# Side-chain changes in a minibinder against a banana 14-3-3 protein

The target was a 14-3-3 domain-containing protein from banana, Musa acuminata subsp. malaccensis. The binding site lay along its helices, where nonpolar residues such as Leu38, Ile41, Val52, Ile56 and Phe59 sat among polar and charged ones, including Gln7, Glu34, Lys44, Asn45 and Arg66.

Target sequence: MAKLAEQVEHYKEMVEYMEKVVGAVGEGEELTVEDRNLLSITYKNVIVALHVSWRIVSFIKQKEGRRNHNHVVAIRDYRARIESKIDSIYGGILRLLDAHLILVAAAIDSKVFYLKMKGDYYRYLAEFKIGSERNLRPT

The 65-residue binder consisted of two helices joined by a loop.

Starting binder: MTEEEEEEEEEEEEVLELIAYVSKGFLSSIRSVIRSGVSSKNKRKLILEILRDMKIVLEEILKEQ

Folding the sequences together gives this model.
Amino acid sequence: MAKLAEQVEHYKEMVEYMEKVVGAVGEGEELTVEDRNLLSITYKNVIVALHVSWRIVSFIKQKEGRRNHNHVVAIRDYRARIESKIDSIYGGILRLLDAHLILVAAAIDSKVFYLKMKGDYYRYLAEFKIGSERNLRPT
Amino acid sequence: MTEEEEEEEEEEEEVLELIAYVSKGFLSSIRSVIRSGVSSKNKRKLILEILRDMKIVLEEILKEQ
């Protein structure tokens, strides 16, 4: 649990770094090709890692629920914090796309890139919601 | 088979499913880095970070055994 928490804190730092990169771009200016590619892959990797962390904590919660109910409450609360971070990350990148990156994209390839990115994040979120419902109702 | 043996098989299957889910997630991240337009230097850095994260995660799963 402690190593997972350190890992989650590192993901927060990676996102904060990319937000600074976006914020350093002048008003109305586009990100470089390298920086928009970094943005896309950084947020995807953070999202994958948070989904993985959620799944591991859910496994631990189920295992502890069979043995020690006091630990289950603490594990449940930690999982809720991961869920909140997941929602915050999705909300943050979707807001950056809608409020800034898509609006300033002048070239057709930039618009296509960001619109695909937006669709990908909606798809990742939908896939996570389906998977998390399956875990809440084990077979 | 005893009830205890049945429960052990279910737990082993759950662990295997978890490892498969985790491995699939990290492979997806590696694949995305390889396909991305980032520099070779950034690809190498990101892949090494993914592998480090994967090691930490798999060790936590196996520790719970």

Each mutant was made from, and compared with, the best binder so far, called the parent. Every structure and every gain, loss or tie described here was computed rather than measured.

## Glu11→Asp, Val33→Phe and Val57→Trp

Predicted affinity fell sharply with these changes, and the mutant could not be placed reliably on the target. Binder Val33 had rested on target Ile41, and Val57 on target Ile56. Large aromatic rings may have crowded the spaces these valines occupied.

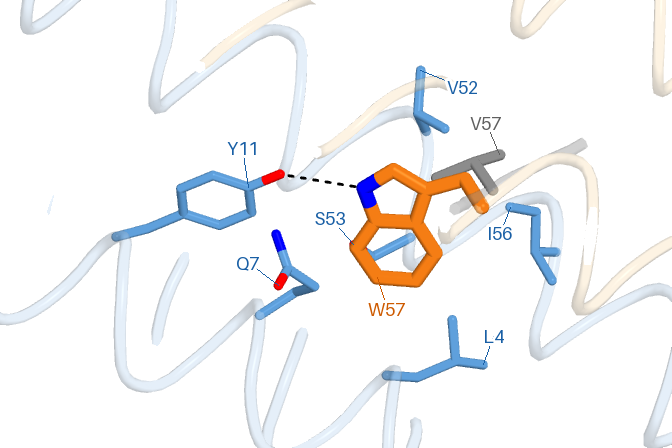
Val57→Trp near target Val52, Ser53 and Ile56, with the old side chain gray, the new one orange and target residues blue. Throughout, dashed lines are the polar contacts of just the one model drawn; the discussion ignores those that don't recur across predictions.

## Glu14→Lys, Leu46→Phe and Asp53→Glu

This combination was predicted to impair binding severely and gave no trustworthy complex. Binder Glu14 had formed a salt bridge with target Arg66, which lysine could not reproduce, and Asp53 had hydrogen-bonded to target Gln7. Leu46 had only grazed the target. No single cause could be identified.

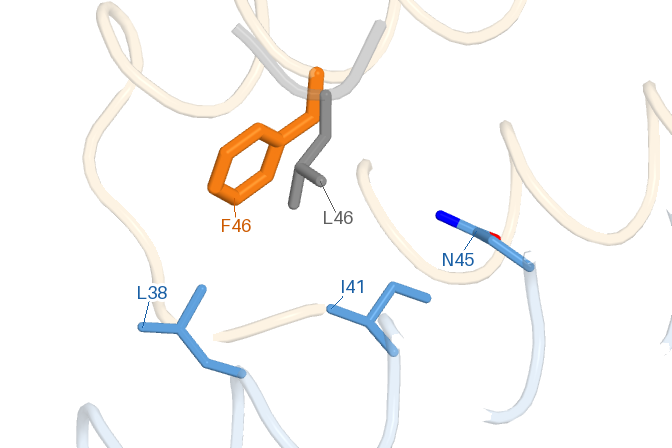
Leu46→Phe beside target Leu38, Ile41 and Asn45, with the mutant overlaid on the parent's pose.

## Met1→Pro, Glu11→Asp and Val57→His

Predicted affinity rose, and this mutant became the parent. Binder Val57 had touched only target Ile56, whereas histidine also reached target Leu4, Val52 and Ser53 and hydrogen-bonded to that serine. Its flat, polar ring seemed suited to this partly nonpolar surface.

In the first helix, Asp11 formed a salt bridge with target Arg66, which the glutamate had lacked. Pro1 made no lasting contact, and binder Ser28 lost its hydrogen bond to target Lys44. His57 and Asp11 were both plausible contributors.

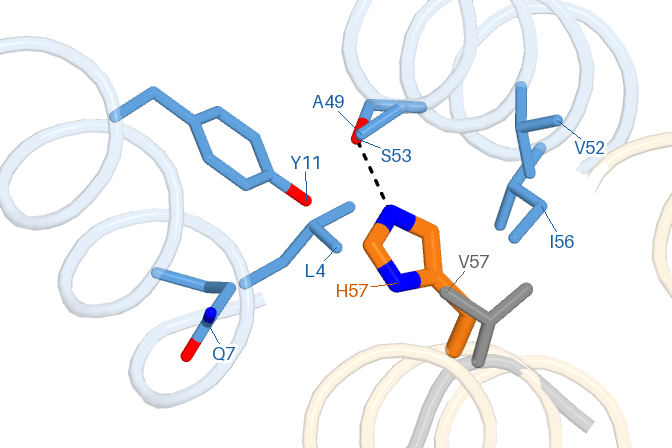
Val57→His among target Leu4, Val52, Ser53 and Ile56.

## Glu7→Trp, Glu14→Val and Ser32→Met

These changes caused a steep fall in predicted affinity and left the binder's position uncertain. In the parent, Glu14 had hydrogen-bonded to target Gln62 and Ser32 to target Lys44, while Glu7 had brushed target Arg66. Hydrophobic replacements were probably poor partners for these polar groups.

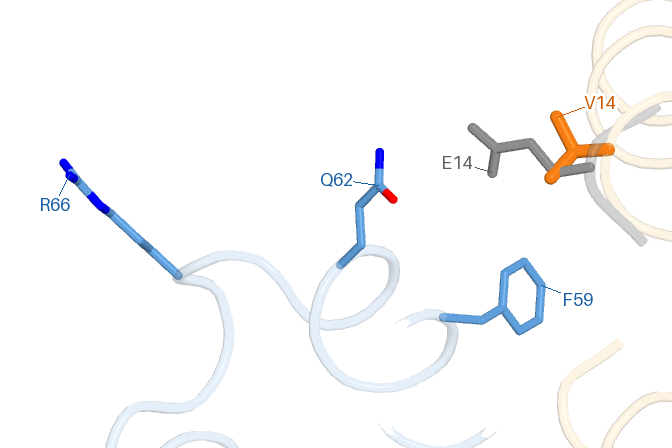
Glu14→Val near target Phe59, Gln62 and Arg66.

## Asp11→Gln, Tyr21→Asp and Val38→Tyr

The mutant was predicted to bind much more weakly. Neutral Gln11 lost the salt bridge to target Arg66. Asp21 gained one with target Arg55 but gave up the tyrosine's packing against target Val52 and Arg55.

In the binder loop, Tyr38 made more extensive contact than valine, including hydrogen bonds to the target backbone, yet nearby Ser39 and Asn42 lost their bonds to target Glu34. The new interactions apparently did not make up for those displaced.

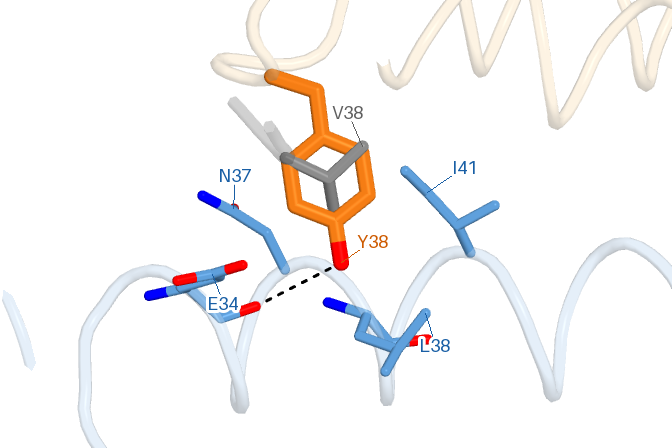
Val38→Tyr against target Glu34, Asn37, Leu38 and Ile41.

## Glu14→Gln, Asp53→Ser and Gln65→Gly

Predicted affinity was essentially unchanged, so the parent was kept. Binder Ser53 preserved the aspartate's hydrogen bond to target Tyr11, suggesting that a negative charge was unnecessary there. Position 14 exchanged a hydrogen bond to target Gln62 for contact with target Phe59, and the terminal glycine scarcely met the target.

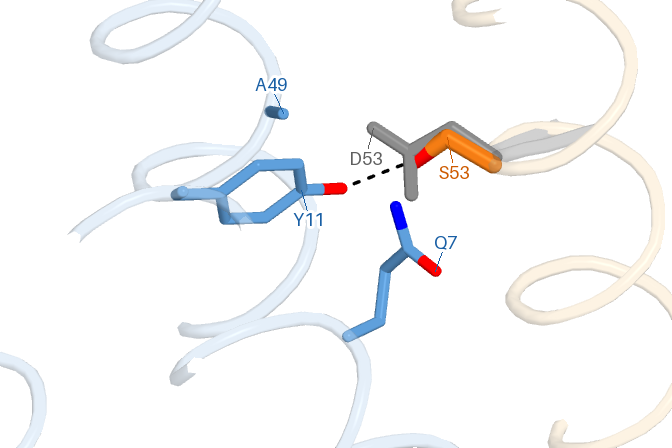
Asp53→Ser beside target Gln7 and Tyr11.

## Val15→Trp, Leu18→Phe and Ile50→Glu

A large drop in predicted affinity followed. Binder Trp15 still lay on target Phe59, Phe18 retained leucine's contacts with target Arg55, Ile56 and Phe59, and Glu50 added a hydrogen bond to target Asn45. The contacts did not explain the loss, although ring crowding or partial burial of the new charge was possible.

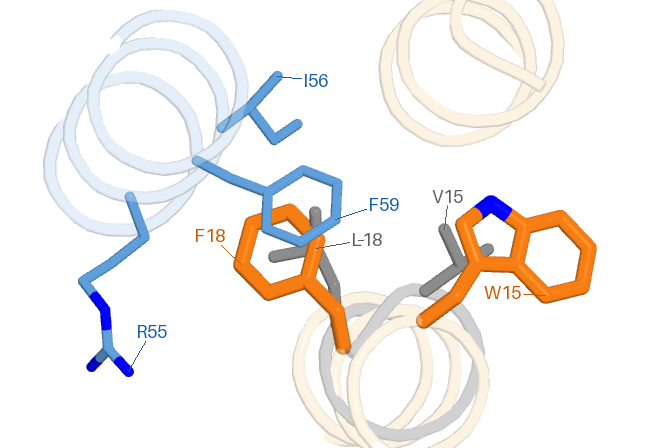
Leu18→Phe and Val15→Trp against target Arg55, Ile56 and Phe59.

## Val22→Ala, Leu46→Gln and Asp53→Met

Together these changes were predicted to improve binding, and all were carried forward into a new parent. In the second helix, Leu46 had hardly reached the target, but glutamine lay against target Leu38 and Ile41 and hydrogen-bonded to target Asn45. Its methylene groups and amide tip appeared to match this mixed surface.

Met53 gave up the aspartate's hydrogen bond to target Tyr11 but still packed against that residue, perhaps avoiding the cost of burying a charge. Ala22 kept contact with target Val52 and released Ile56. Elsewhere, binder Ser28 regained its bond to target Lys44, while Ser29 lost its bond to target Asn45. The gain could not be assigned to one change.

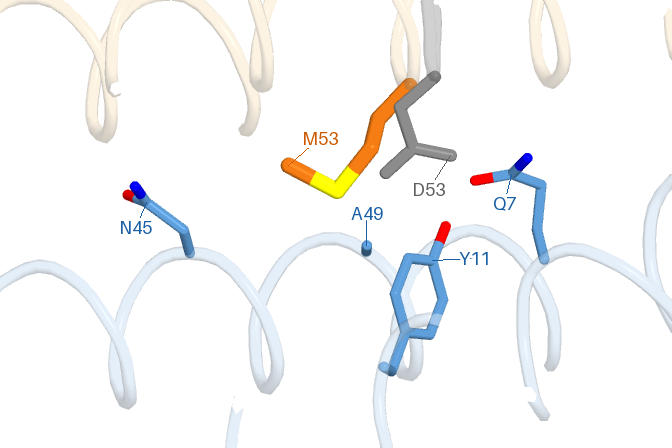
Asp53→Met near target Gln7, Tyr11 and Ala49.

## Val38→Ile, Asn42→Arg and Glu64→Gln

This mutant roughly matched the parent in predicted affinity and was not adopted. Binder Ile38 kept the valine's contacts, and Arg42 replaced a hydrogen bond to target Glu34 with salt bridges to Glu34 and Asp35. However, Gln64 lost the salt bridge to target Lys63, and binder Ser39 lost its side-chain bond to target Glu34. Gains and losses may have cancelled.

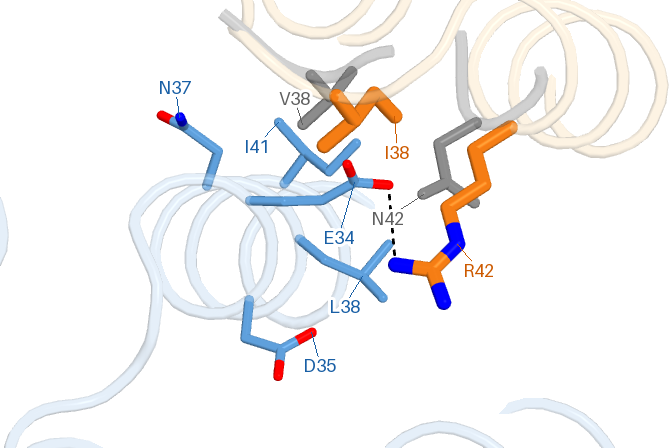
Val38→Ile and Asn42→Arg near target Glu34, Asp35 and Leu38.

## Glu10→Ile, Lys24→Arg and Val38→Ile

Predicted affinity fell greatly, and the binder adopted a different pose. Previously clear of the target, position 10 now touched target Ser58 and Phe59, while Ile38 retained only target Leu38. Position 24 stayed out of contact. Since the preceding mutant had tolerated Ile38, the new hydrophobic residue at position 10 may have favored a poorer arrangement.

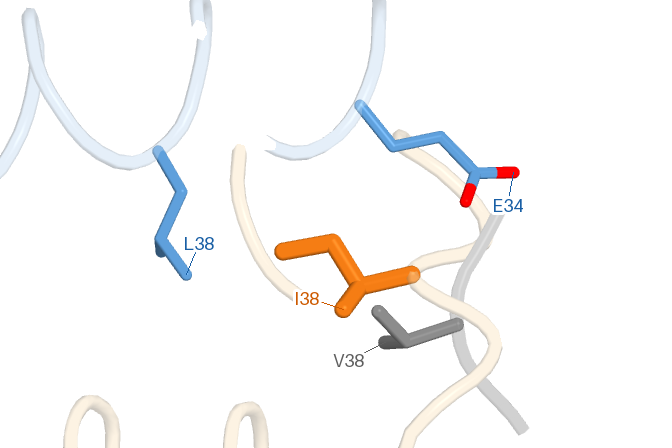
Val38→Ile near target Glu34 and Leu38, with the parent overlaid on the new pose.

## Glu49→Met, Met53→Ile and Glu64→Pro

These changes were predicted to have little effect on binding, and the parent remained. Binder Met49 kept contact with target Met14 but lost the hydrogen bond to target His10. Ile53 touched target Gln7 as well as Tyr11. Pro64 surrendered the glutamate's contacts with target Phe59, Ile60 and Lys63, so these were either dispensable or compensated elsewhere.

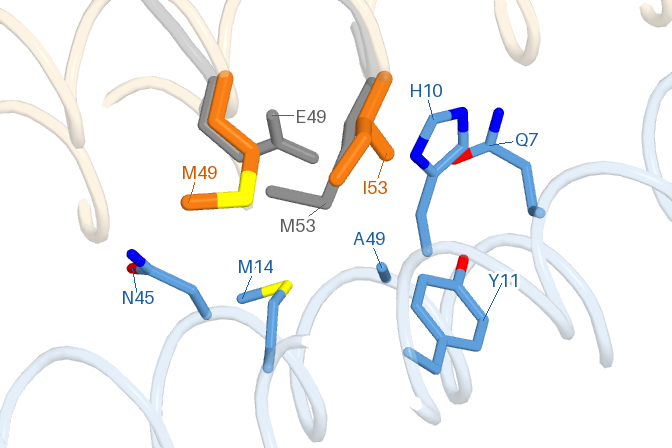
Met53→Ile and Glu49→Met near target Gln7, His10, Tyr11 and Met14.

## Tyr21→Pro, Ser28→Gln and Gly37→Lys

Binding was predicted to be badly impaired, with no dependable pose. Proline removed the binder tyrosine that had covered target Val52 and Arg55 and, lacking a backbone NH, probably disturbed the first helix. The mutant also replaced Ser28, a partner of target Lys44, and a glycine that may have helped the loop turn.

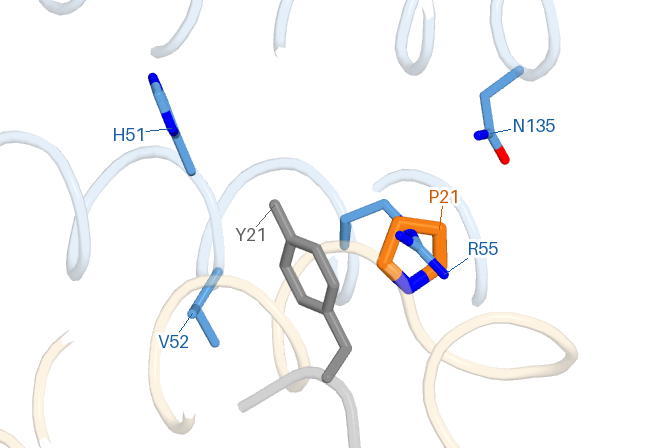
Tyr21→Pro near target Val52 and Arg55, with the mutant superimposed on the parent's pose.

## Leu18→Phe, Val33→Ala and Met53→Arg

Predicted affinity plunged, and no convincing complex emerged. Binder Leu18 had lain on target Arg55 and Phe59, Val33 on target Ile41, and Met53 on target Tyr11. The changes added bulk, removed bulk and introduced charge at these respective contacts, and any could have spoiled the fit.

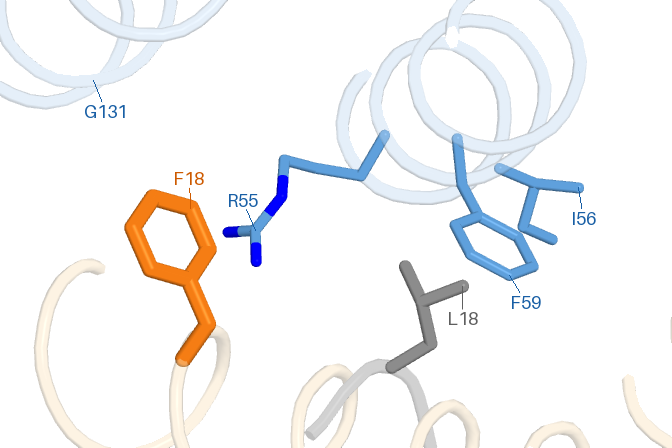
Leu18→Phe beside target Arg55, Ile56 and Phe59, with the mutant overlaid on the parent's pose.

## Asp11→Phe, Ser29→Ala and Ile61→His

The model predicted far weaker binding and could not settle on a pose. Phenylalanine could not replace the salt bridge from binder Asp11 to target Arg66, and histidine put a polar ring where Ile61 had met target Ile56. Ser29 had made only marginal contact, making it a less obvious cause.

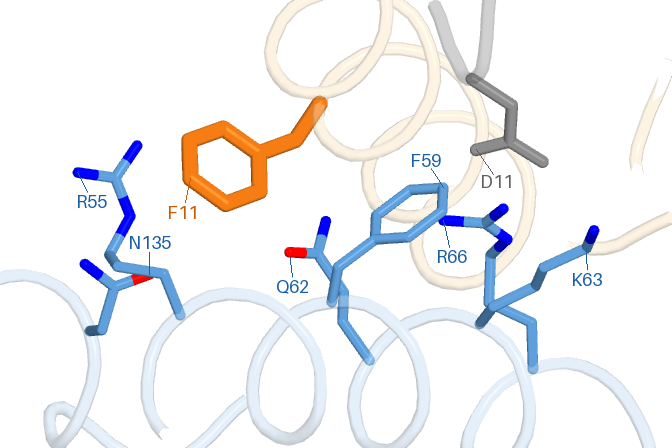
Asp11→Phe near target Phe59 and Arg66, with the mutant superimposed on the parent's pose.

## Ser39→Tyr, Gln46→Phe and Ile61→Asp

These changes were predicted to impair binding heavily, leaving the complex ill-defined. Binder Ser39 had hydrogen-bonded to target Glu34 and Gln46 to target Asn45, and aromatic rings were unlikely to reproduce that geometry. Asp61 substituted a charge for the hydrophobic contact with target Ile56.

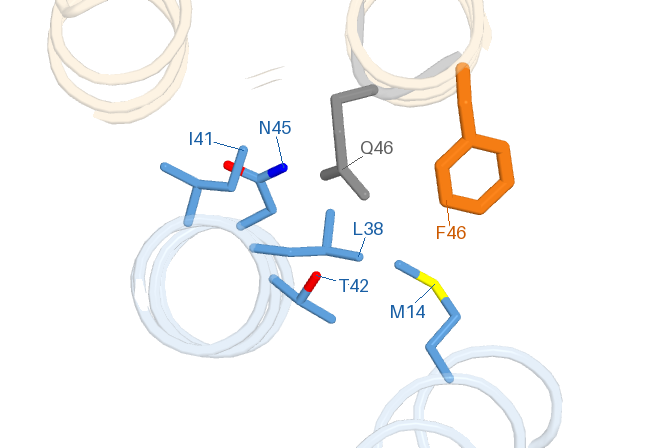
Gln46→Phe near target Leu38, Ile41 and Asn45, with the mutant overlaid on the parent's pose.

## Ser32→Tyr, His57→Met and Ile61→Trp

Predicted affinity dropped steeply. Binder Met57 kept most of the histidine's packing but lost its hydrogen bonds to target Ser53 and the Ala49 backbone. Tyr32 bonded to target Ser40 instead of Lys44, and Trp61 lay on target Phe59 instead of Ile56. Larger side chains found partners, but seemingly at the expense of a better fit.

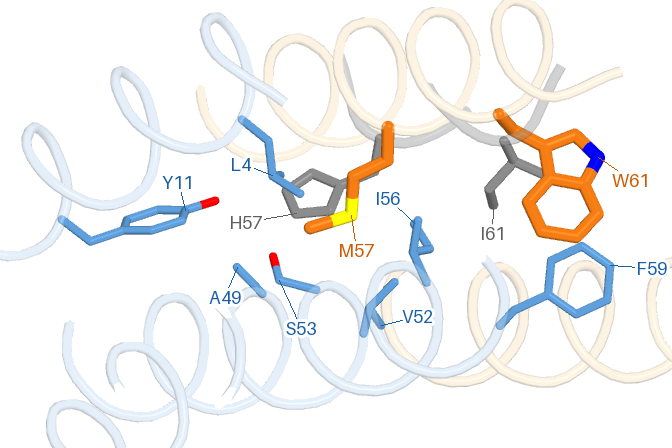
His57→Met and Ile61→Trp near target Ala49, Ser53, Ile56 and Phe59.

## Ser28→Trp, Gly37→Ser and Val38→Gln

This mutant's predicted affinity fell. Binder Trp28 traded hydrogen bonding with target Lys44 for packing on target Lys44, Val48 and Tyr124. Ser37 gained a backbone bond to target Asn37, but Gln38 only skimmed the patch valine had covered, and binder Ser39 let go of target Glu34. A loosened loop may have contributed.

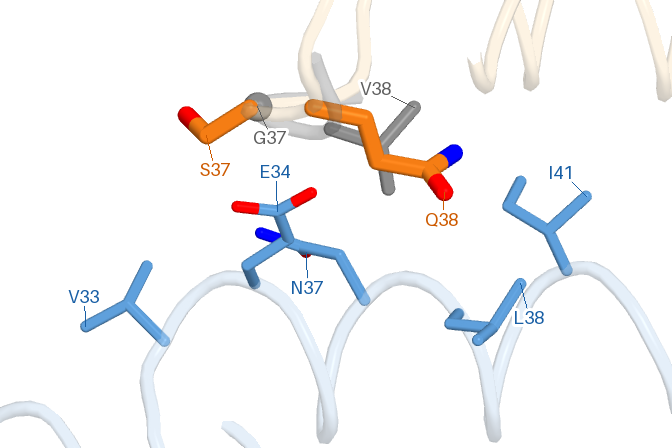
Val38→Gln and Gly37→Ser beside target Glu34, Asn37, Leu38 and Ile41.

## Asp11→Ile, Met53→Arg and His57→Ile

A major loss of affinity was predicted. Binder Ile11 touched target Arg66 without a salt bridge, and Ile57 retained only target Ile56 from the histidine's broad contacts. Binder Phe26 also lost target Ala49 and Val52. Arg53 made new hydrogen bonds to target Gln7 and His10, which apparently could not compensate.

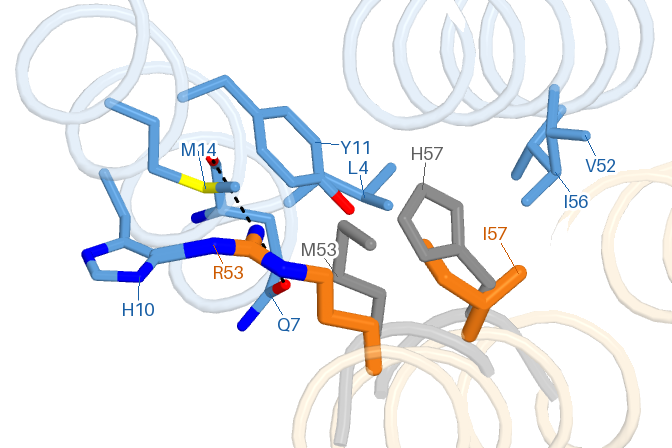
His57→Ile and Met53→Arg near target Gln7, His10, Tyr11 and Ile56.

## Glu14→Lys, Phe26→Tyr and Glu49→Gln

Predicted affinity held about level, and the parent was retained. Binder Tyr26 covered target Val48, Ala49 and Val52 as phenylalanine had, while Gln49 largely withdrew from target His10 and Met14. Lys14 kept contact with target Phe59 and hydrogen-bonded to target Gln62. Its tolerance here suggested that its effect in the earlier mutant depended on the parent or the accompanying changes.

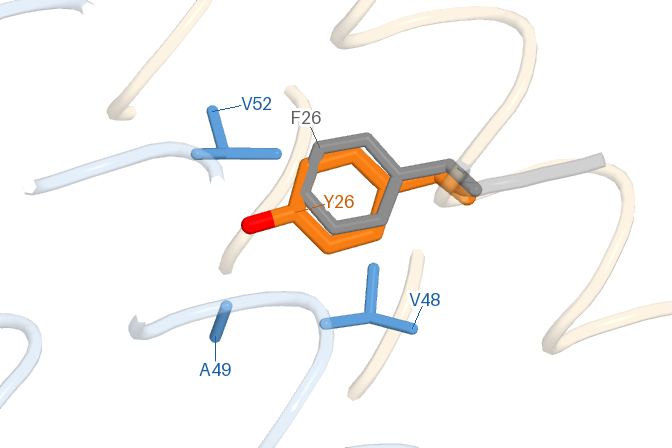
Phe26→Tyr against target Val48, Ala49 and Val52.

## The final design and the target's preferences

The best design carried Met1→Pro, Glu11→Asp, Val22→Ala, Leu46→Gln, Asp53→Met and Val57→His. It was predicted to bind far better than the starting binder, with a confidently modelled interface.

Final binder: PTEEEEEEEEDEEEVLELIAYASKGFLSSIRSVIRSGVSSKNKRKQILEILRMMKIHLEEILKEQ

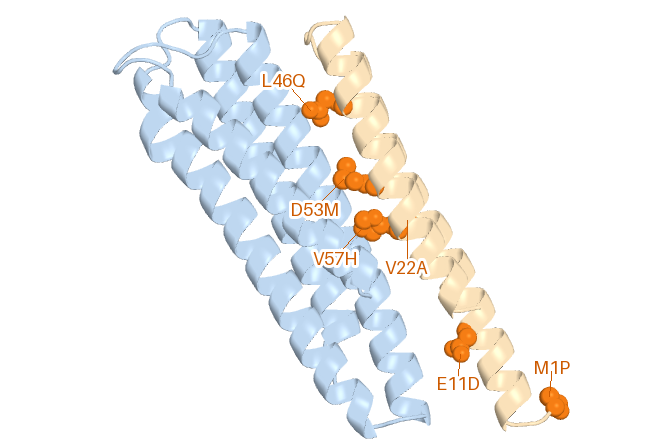
The final complex, with the target pale blue, the binder pale orange and side chains that differ from the start shown as orange spheres.

Because changes came in groups, preferences at single positions remained inferences. The predictions favored side chains that combined packing with hydrogen bonding in the second helix: histidine at binder position 57, facing target Ser53 and Ile56, and glutamine at 46, facing target Leu38, Ile41 and Asn45. They also favored aspartate at 11, opposite target Arg66, and an uncharged residue such as methionine or isoleucine at 53, beside target Tyr11.

Along the nonpolar surface, the favored binder residues were aliphatic at 15, 18, 22, 33, 38 and 61 and aromatic at 21 and 26. Small polar residues at 28 and 32 suited target Lys44, as Ser39 suited target Glu34. Binder positions 14, 42, 49 and 64 accepted some variation.

The predictions argued against putting large rings in place of compact interface residues, proline within the first helix, or charge in place of the nonpolar contacts at 21 and 61. Additional contacts were no assurance of higher predicted affinity, especially when established ones were displaced.